# Substitutions in a nanobody against a Symploca SPOR domain-containing protein

The target, a SPOR domain-containing protein from an unclassified Symploca: MNELERQVYLQRLCPWCLIKPLPNMQRTVVGRFRTQNDAEGHMRALHSLMPTNNYIVVFDPAPNQGETSL

The starting nanobody: QVQLQESGGGLVQAGGSLTLSCAVSGLIGRIVAMGWFRQAPGKEREFVAAIFRSDGITYYTDSVKGRFTISRDNAKNTVFLQMNSLKPEDTAVYYCAAVLEVYDRRLGRPILELYWGQGTQVTVSS

The site centers on a target helix bearing His42, Arg44, Ala45, Leu46, Ser48 and Leu49, with Val30 and Phe33 on a nearby strand and Met50 in the following loop. Both chains are numbered sequentially, without an antibody numbering scheme.

All structures and outcomes here are computed predictions, unverified by measurement. Each step makes substitutions in the binder and is compared with the reference, the best design so far.

## p.Tyr59Phe/p.Ala97Val/p.Val99Phe

Is this variant expected to keep, gain or lose binding? It is likely to lose a great deal, and has no reliable pose. In CDR2, Phe59 lacks the hydroxyl available for Tyr59's hydrogen bond to target His42. The CDR3 substitutions add bulk beside target Leu49 and may crowd it, though none is tested alone.

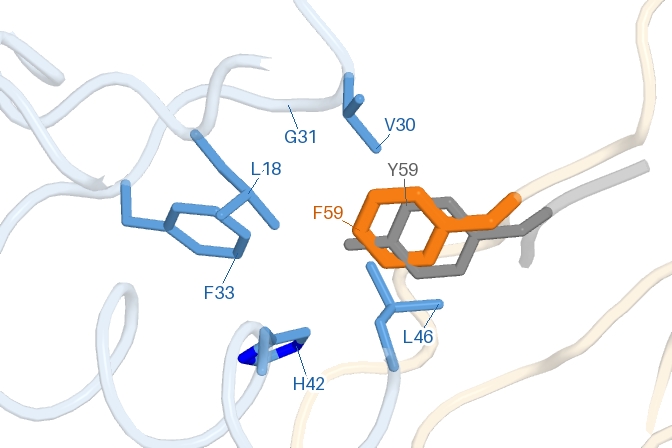
p.Tyr59Phe near target Val30, His42 and Leu46, with the old side chain gray, the new one orange and target residues blue. Only one of the repeated predictions is pictured each time, with dashes for its possible hydrogen bonds; a bond that most other predictions lack is treated as absent in the text.

## p.Phe52Ile/p.Asp55Asn/p.Tyr59Lys

Are these substitutions expected to increase affinity? No; a large decrease is expected, with the binder's placement uncertain. All three original CDR2 residues contact target His42. Losing two aromatic rings and bringing a charge near target Leu46 could each contribute.

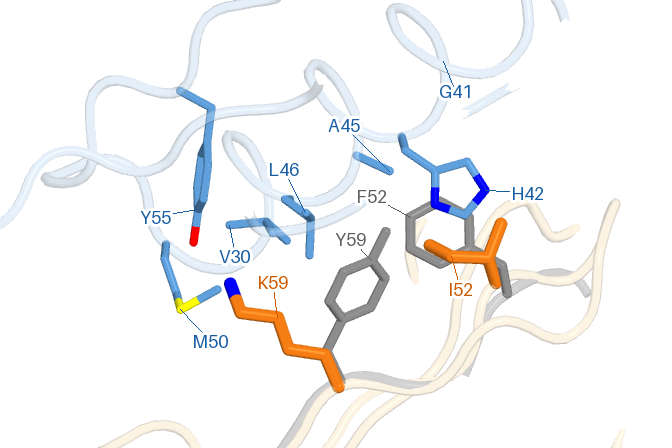
p.Tyr59Lys/p.Phe52Ile, overlaid on the reference pose, near target Val30, His42 and Leu46.

## p.Ala50Met

How does this substitution rate: helpful, harmful or neutral? It is predicted to hurt, leaving no dependable pose. CDR2's Ala50 only grazes target Leu49, but the gap may be too small for methionine.

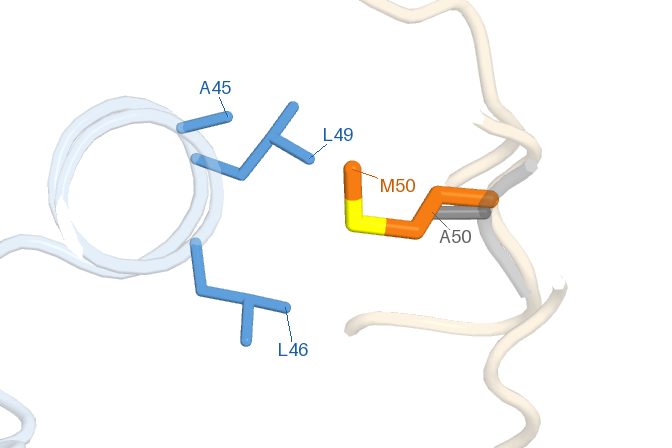
p.Ala50Met near target Ala45, Leu46 and Leu49.

## p.Leu114Trp

Would this substitution be worth keeping? No, predicted binding declines sharply. CDR3's Leu114 rests against target Leu49. The model cannot place the variant with confidence, perhaps because a broad, rigid indole does not fit here.

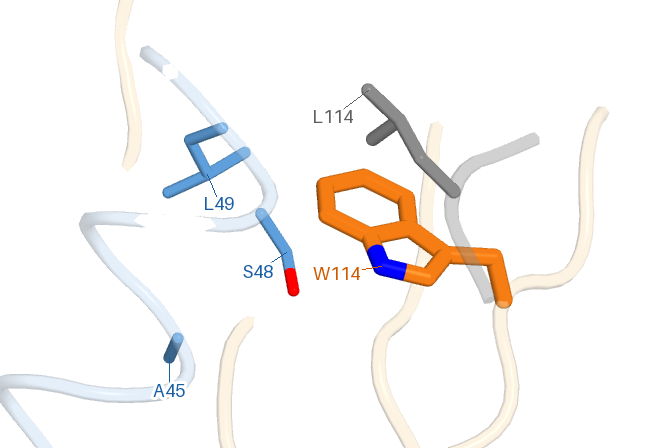
p.Leu114Trp near target Ala45, Ser48 and Leu49.

## p.Leu112Glu

What does this substitution do to the interaction? It tightens the modelled interaction and enters the reference. CDR3's Leu112 lies against target Arg44 and Ala45. Glutamate keeps the Arg44 contact and hydrogen-bonds to Ser48 and the Ala45 backbone, suggesting that this edge of the site accommodates a polar tip.

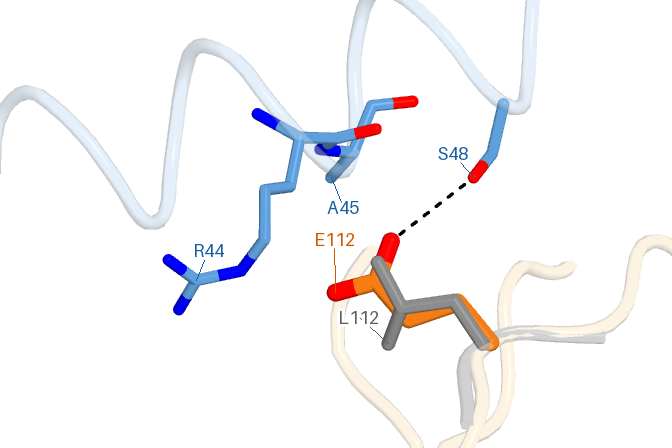
p.Leu112Glu near target Arg44, Ala45 and Ser48.

## p.Ile57Trp/p.Tyr59Asp/p.Leu114Met

What do these substitutions do to binding? They greatly weaken predicted binding, and no clear pose emerges. Tryptophan enlarges the CDR2 residue covering target Phe33 and His42, aspartate brings charge toward target Val30 and Leu46, and methionine alters the contact with target Leu49. Their effects cannot be separated.

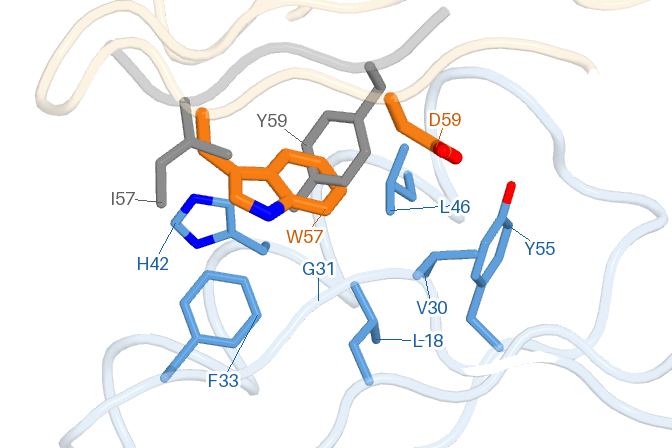
p.Ile57Trp/p.Tyr59Asp near target Val30, Phe33, His42 and Leu46.

## p.Phe52Gln/p.Glu112His/p.Leu114Asp

Is this variant likely to keep, gain or lose binding? A heavy loss is likely, and its position is unresolved. Polar groups replace two hydrophobic side chains that meet target Leu46 and Leu49, while Glu112's hydrogen-bonding carboxylate disappears. Any of these could matter.

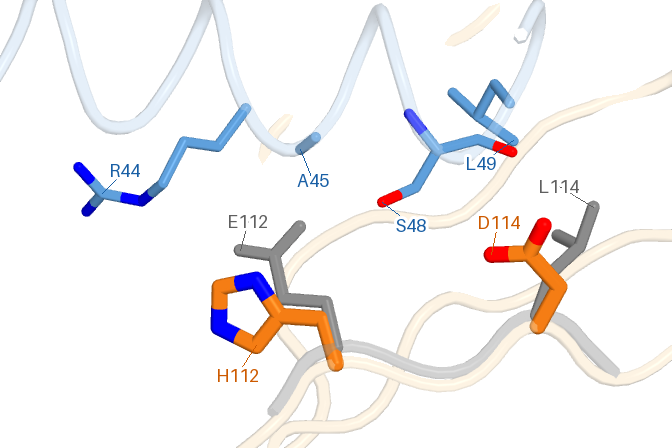
p.Glu112His/p.Leu114Asp, overlaid on the reference pose, near target Arg44, Ser48 and Leu49.

## p.Leu114Arg

Is this substitution expected to increase affinity? No; little change is expected, so the reference stands. Arginine retains leucine's contact with target Leu49, hydrogen-bonds to its backbone and reaches target Pro51. However, binder Glu112 loses contact with target Arg44, possibly offsetting the gain.

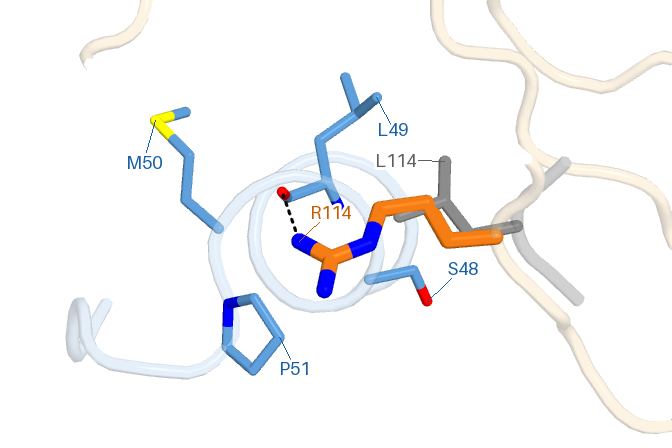
p.Leu114Arg near target Leu49, Met50 and Pro51.

## p.Ala50Asp

Does this substitution help, hurt or make no difference? It is predicted to hurt badly, with no trustworthy pose. Replacing this small CDR2 residue probably buries a charge beside target Leu46 and Leu49, which would be costlier than methionine's bulk.

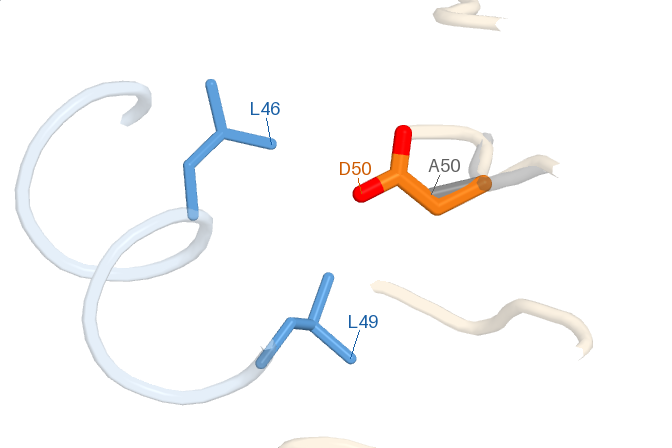
p.Ala50Asp, overlaid on the reference pose, near target Leu46 and Leu49.

## p.Ala50Asn/p.Asp55Tyr/p.Glu112Asp

Would these substitutions be worth adopting? No, computed binding falls steeply and the pose is uncertain. Binder position 50 grows again, tyrosine replaces the aspartate bonded to target His42, and the shorter Asp112 may not reach target Ser48. No single cause is isolated.

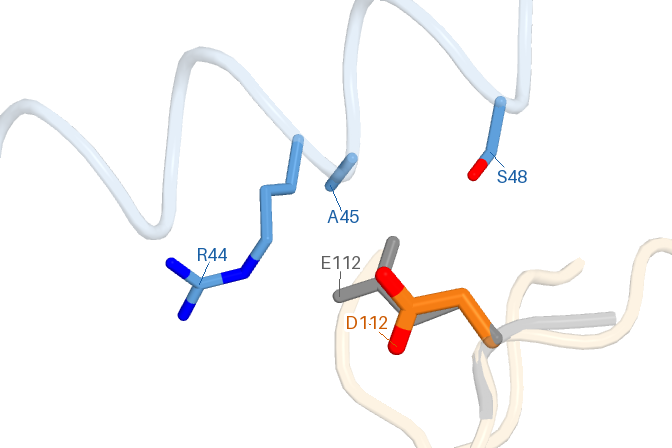
p.Glu112Asp, overlaid on the reference pose, near target Arg44, Ala45 and Ser48.

## p.Ile57Thr

How does this substitution affect the interaction? It loosens the predicted interaction. CDR2's Ile57 touches both Phe33 and His42 of the target, whereas the smaller, more polar threonine reaches only His42. Hydrophobic cover for Phe33 appears to matter.

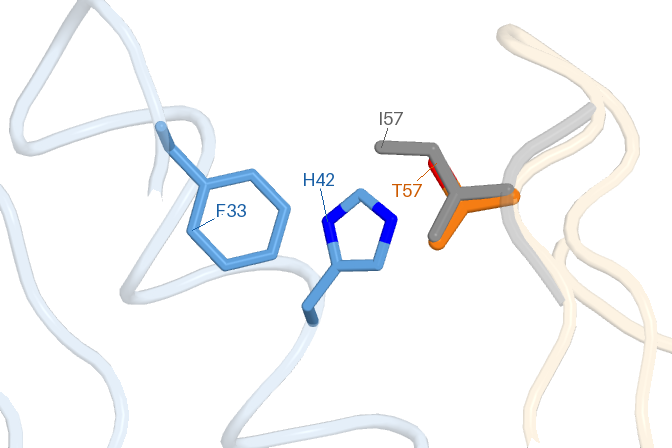
p.Ile57Thr near target Phe33 and His42.

## p.Val32Tyr

What does this substitution do to binding? It weakens modelled binding severely. CDR1's Val32 just brushes target Ala45, and the variant has no convincing pose. The contacts offer little explanation, though the ring may crowd the helix or disturb the binder's loop.

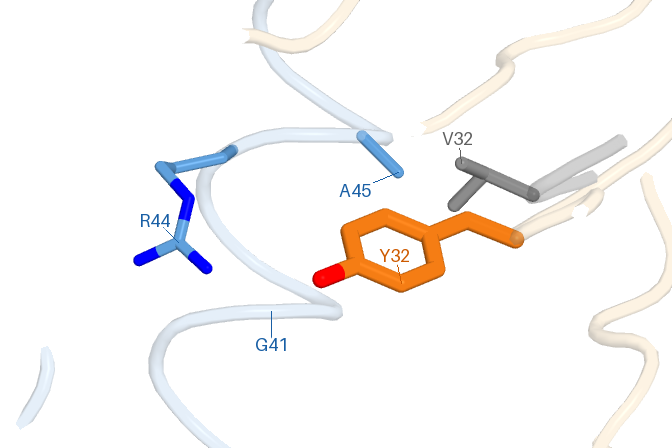
p.Val32Tyr near target Gly41, Arg44 and Ala45.

## p.Tyr59Ile

Should this variant keep, gain or lose binding? It is likely to gain, and becomes the reference. Isoleucine gives up tyrosine's packing and hydrogen bond with target His42 but still meets Val30 and Leu46. Binder Val99 gains contact with target Ala45, while binder Ile57 leaves target His42. A compact hydrophobic residue may let CDR2 settle better.

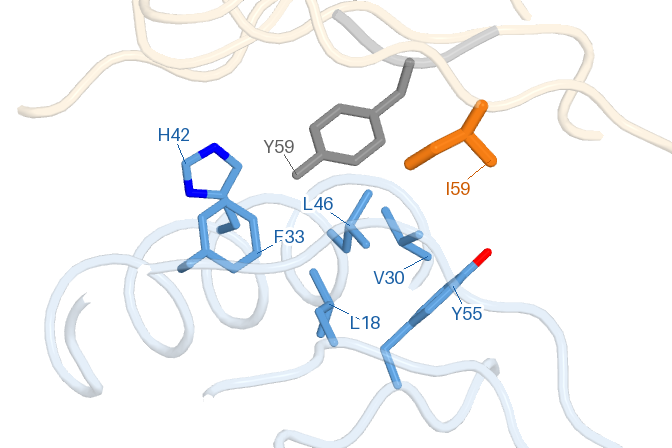
p.Tyr59Ile near target Val30, His42 and Leu46.

## p.Ala33Val/p.Glu112Leu/p.Leu114Arg

Are these substitutions expected to increase affinity? Yes, an increase is expected, and all three enter the reference. In CDR1, Val33 nestles against target Ala45 and Leu49, where alanine hardly reached Leu49. Leu112 gives up glutamate's hydrogen bonds but lies against target Arg44 and Ser48. Arg114 replaces a now marginal leucine contact, bonding to the target's Leu49 backbone and touching Leu49 and Pro51. Binder Val99 loses target Ala45. Arginine alone was neutral earlier, and the credit belongs to the set.

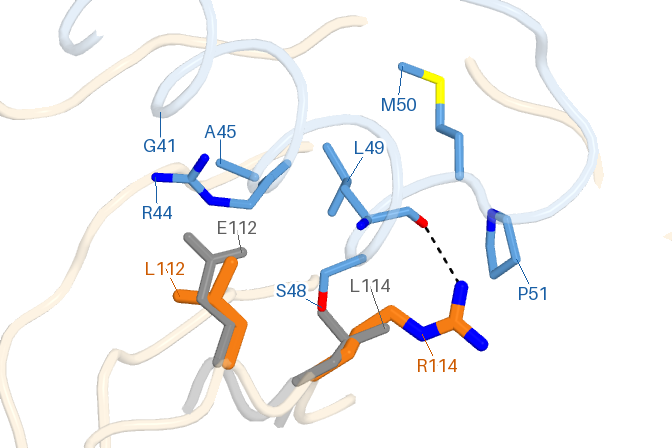
p.Glu112Leu/p.Leu114Arg near target Arg44, Ser48, Leu49 and Pro51.

## p.Glu113Arg

Is this substitution helpful, harmful or neutral? It is predicted to be neutral and is not kept. Both side chains at this CDR3 position merely skim target Ser48, which may be why reversing the charge matters little.

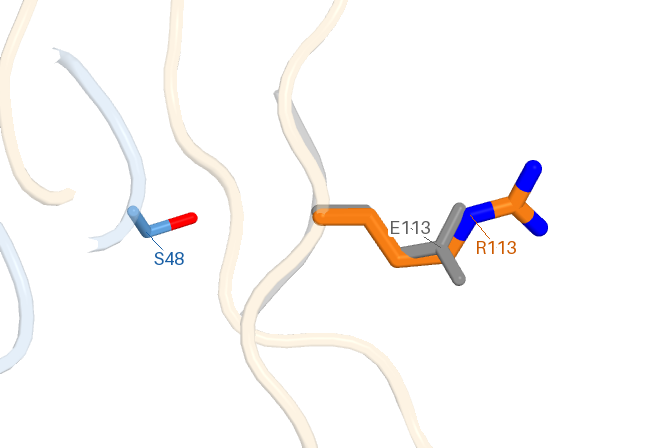
p.Glu113Arg near target Ser48.

## p.Val33Ile/p.Ser54Glu/p.Leu112Ala

Would these substitutions be worth keeping? Not especially; predicted binding barely changes, and the reference stays. Binder Ile33 adds target Leu46 to valine's contacts, while CDR2's Glu54 loses serine's faint touch on target His42. Ala112 leaves target Arg44 and scarcely reaches Ser48. Gains and losses may cancel.

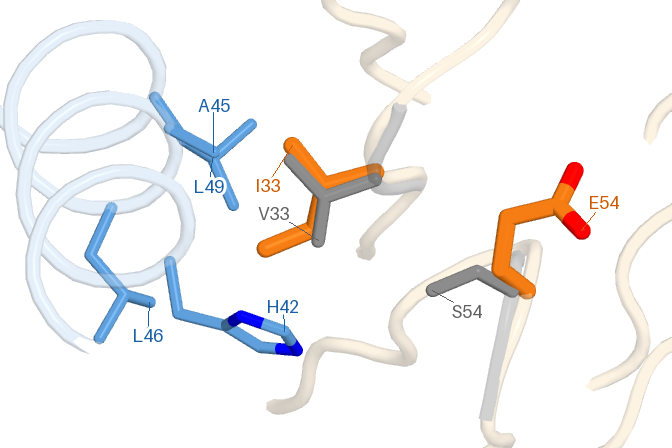
p.Val33Ile/p.Ser54Glu near target His42, Ala45, Leu46 and Leu49.

## p.Ile59Thr/p.Ala97Leu/p.Arg114Glu

What do these substitutions do to the interaction? They are predicted to loosen it greatly, leaving no firm pose. Threonine offers target Val30 and Leu46 less hydrophobic surface, and Leu97 may crowd target Leu49. Glutamate cannot donate arginine's hydrogen bond to that residue's backbone. Each is a plausible contributor.

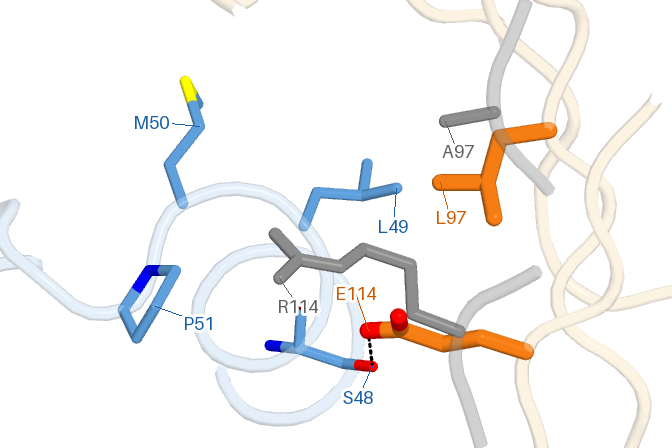
p.Arg114Glu/p.Ala97Leu near target Ser48, Leu49 and Pro51.

## p.Phe52Val/p.Leu112Arg/p.Arg114Glu

What do these substitutions do to binding? They weaken computed binding drastically, with no well-defined pose. Valine removes the ring lying against target His42 and Leu46, Arg112 may repel target Arg44, and Glu114 again removes a hydrogen-bond donor. Their shares are unknown.

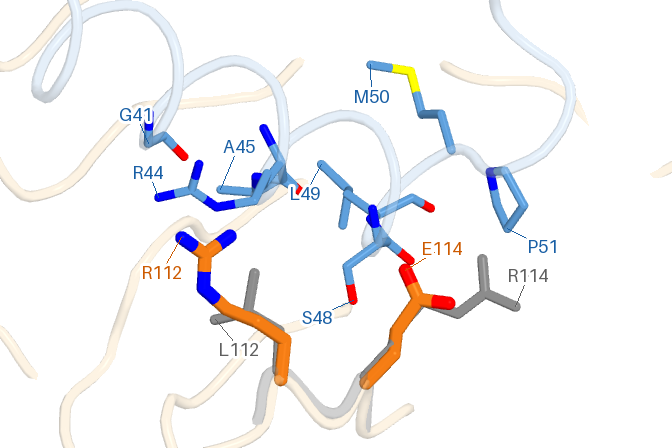
p.Arg114Glu/p.Leu112Arg, overlaid on the reference pose, near target Arg44, Ser48 and Leu49.

## What this target wants from a binder

The best design carries p.Ala33Val/p.Tyr59Ile/p.Leu114Arg, with position 112 back at leucine. It has a confidently modelled interface and is predicted to bind far better than the start.

Its sequence: QVQLQESGGGLVQAGGSLTLSCAVSGLIGRIVVMGWFRQAPGKEREFVAAIFRSDGITIYTDSVKGRFTISRDNAKNTVFLQMNSLKPEDTAVYYCAAVLEVYDRRLGRPILERYWGQGTQVTVSS

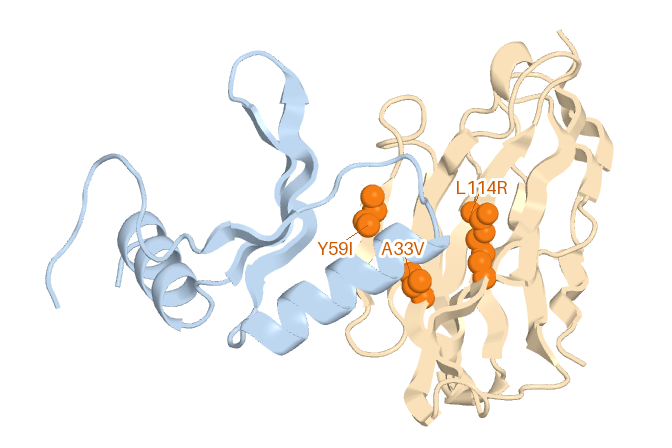
The final complex, with the target pale blue, the binder pale orange and side chains that differ from the start as orange spheres.

The predictions favor closely fitted hydrophobic cover for the target's helix and neighboring strand. Binder Val33, Val99 and framework Phe37 surround target Leu49, while framework Phe37 and Phe47 meet target Met50. In CDR2, Ile57 and Ile59 cover target Val30, Phe33 and Leu46 between them, and Phe52 and Asp55 engage target His42. Those last two change only within unsuccessful combinations, so keeping them is prudent, though their individual value is unproven.

The CDR3 edge appears more flexible. Position 112 accepts glutamate or leucine depending on context, 113 tolerates a charge reversal, and arginine at 114 offers a backbone hydrogen bond.

The predictions argue against enlarging or charging binder Ala50, placing tyrosine at 32 or tryptophan at 114, and shrinking Ile57 to threonine. Acidic residues at 114 and larger ones at 97 are also suspect, on evidence from combinations only.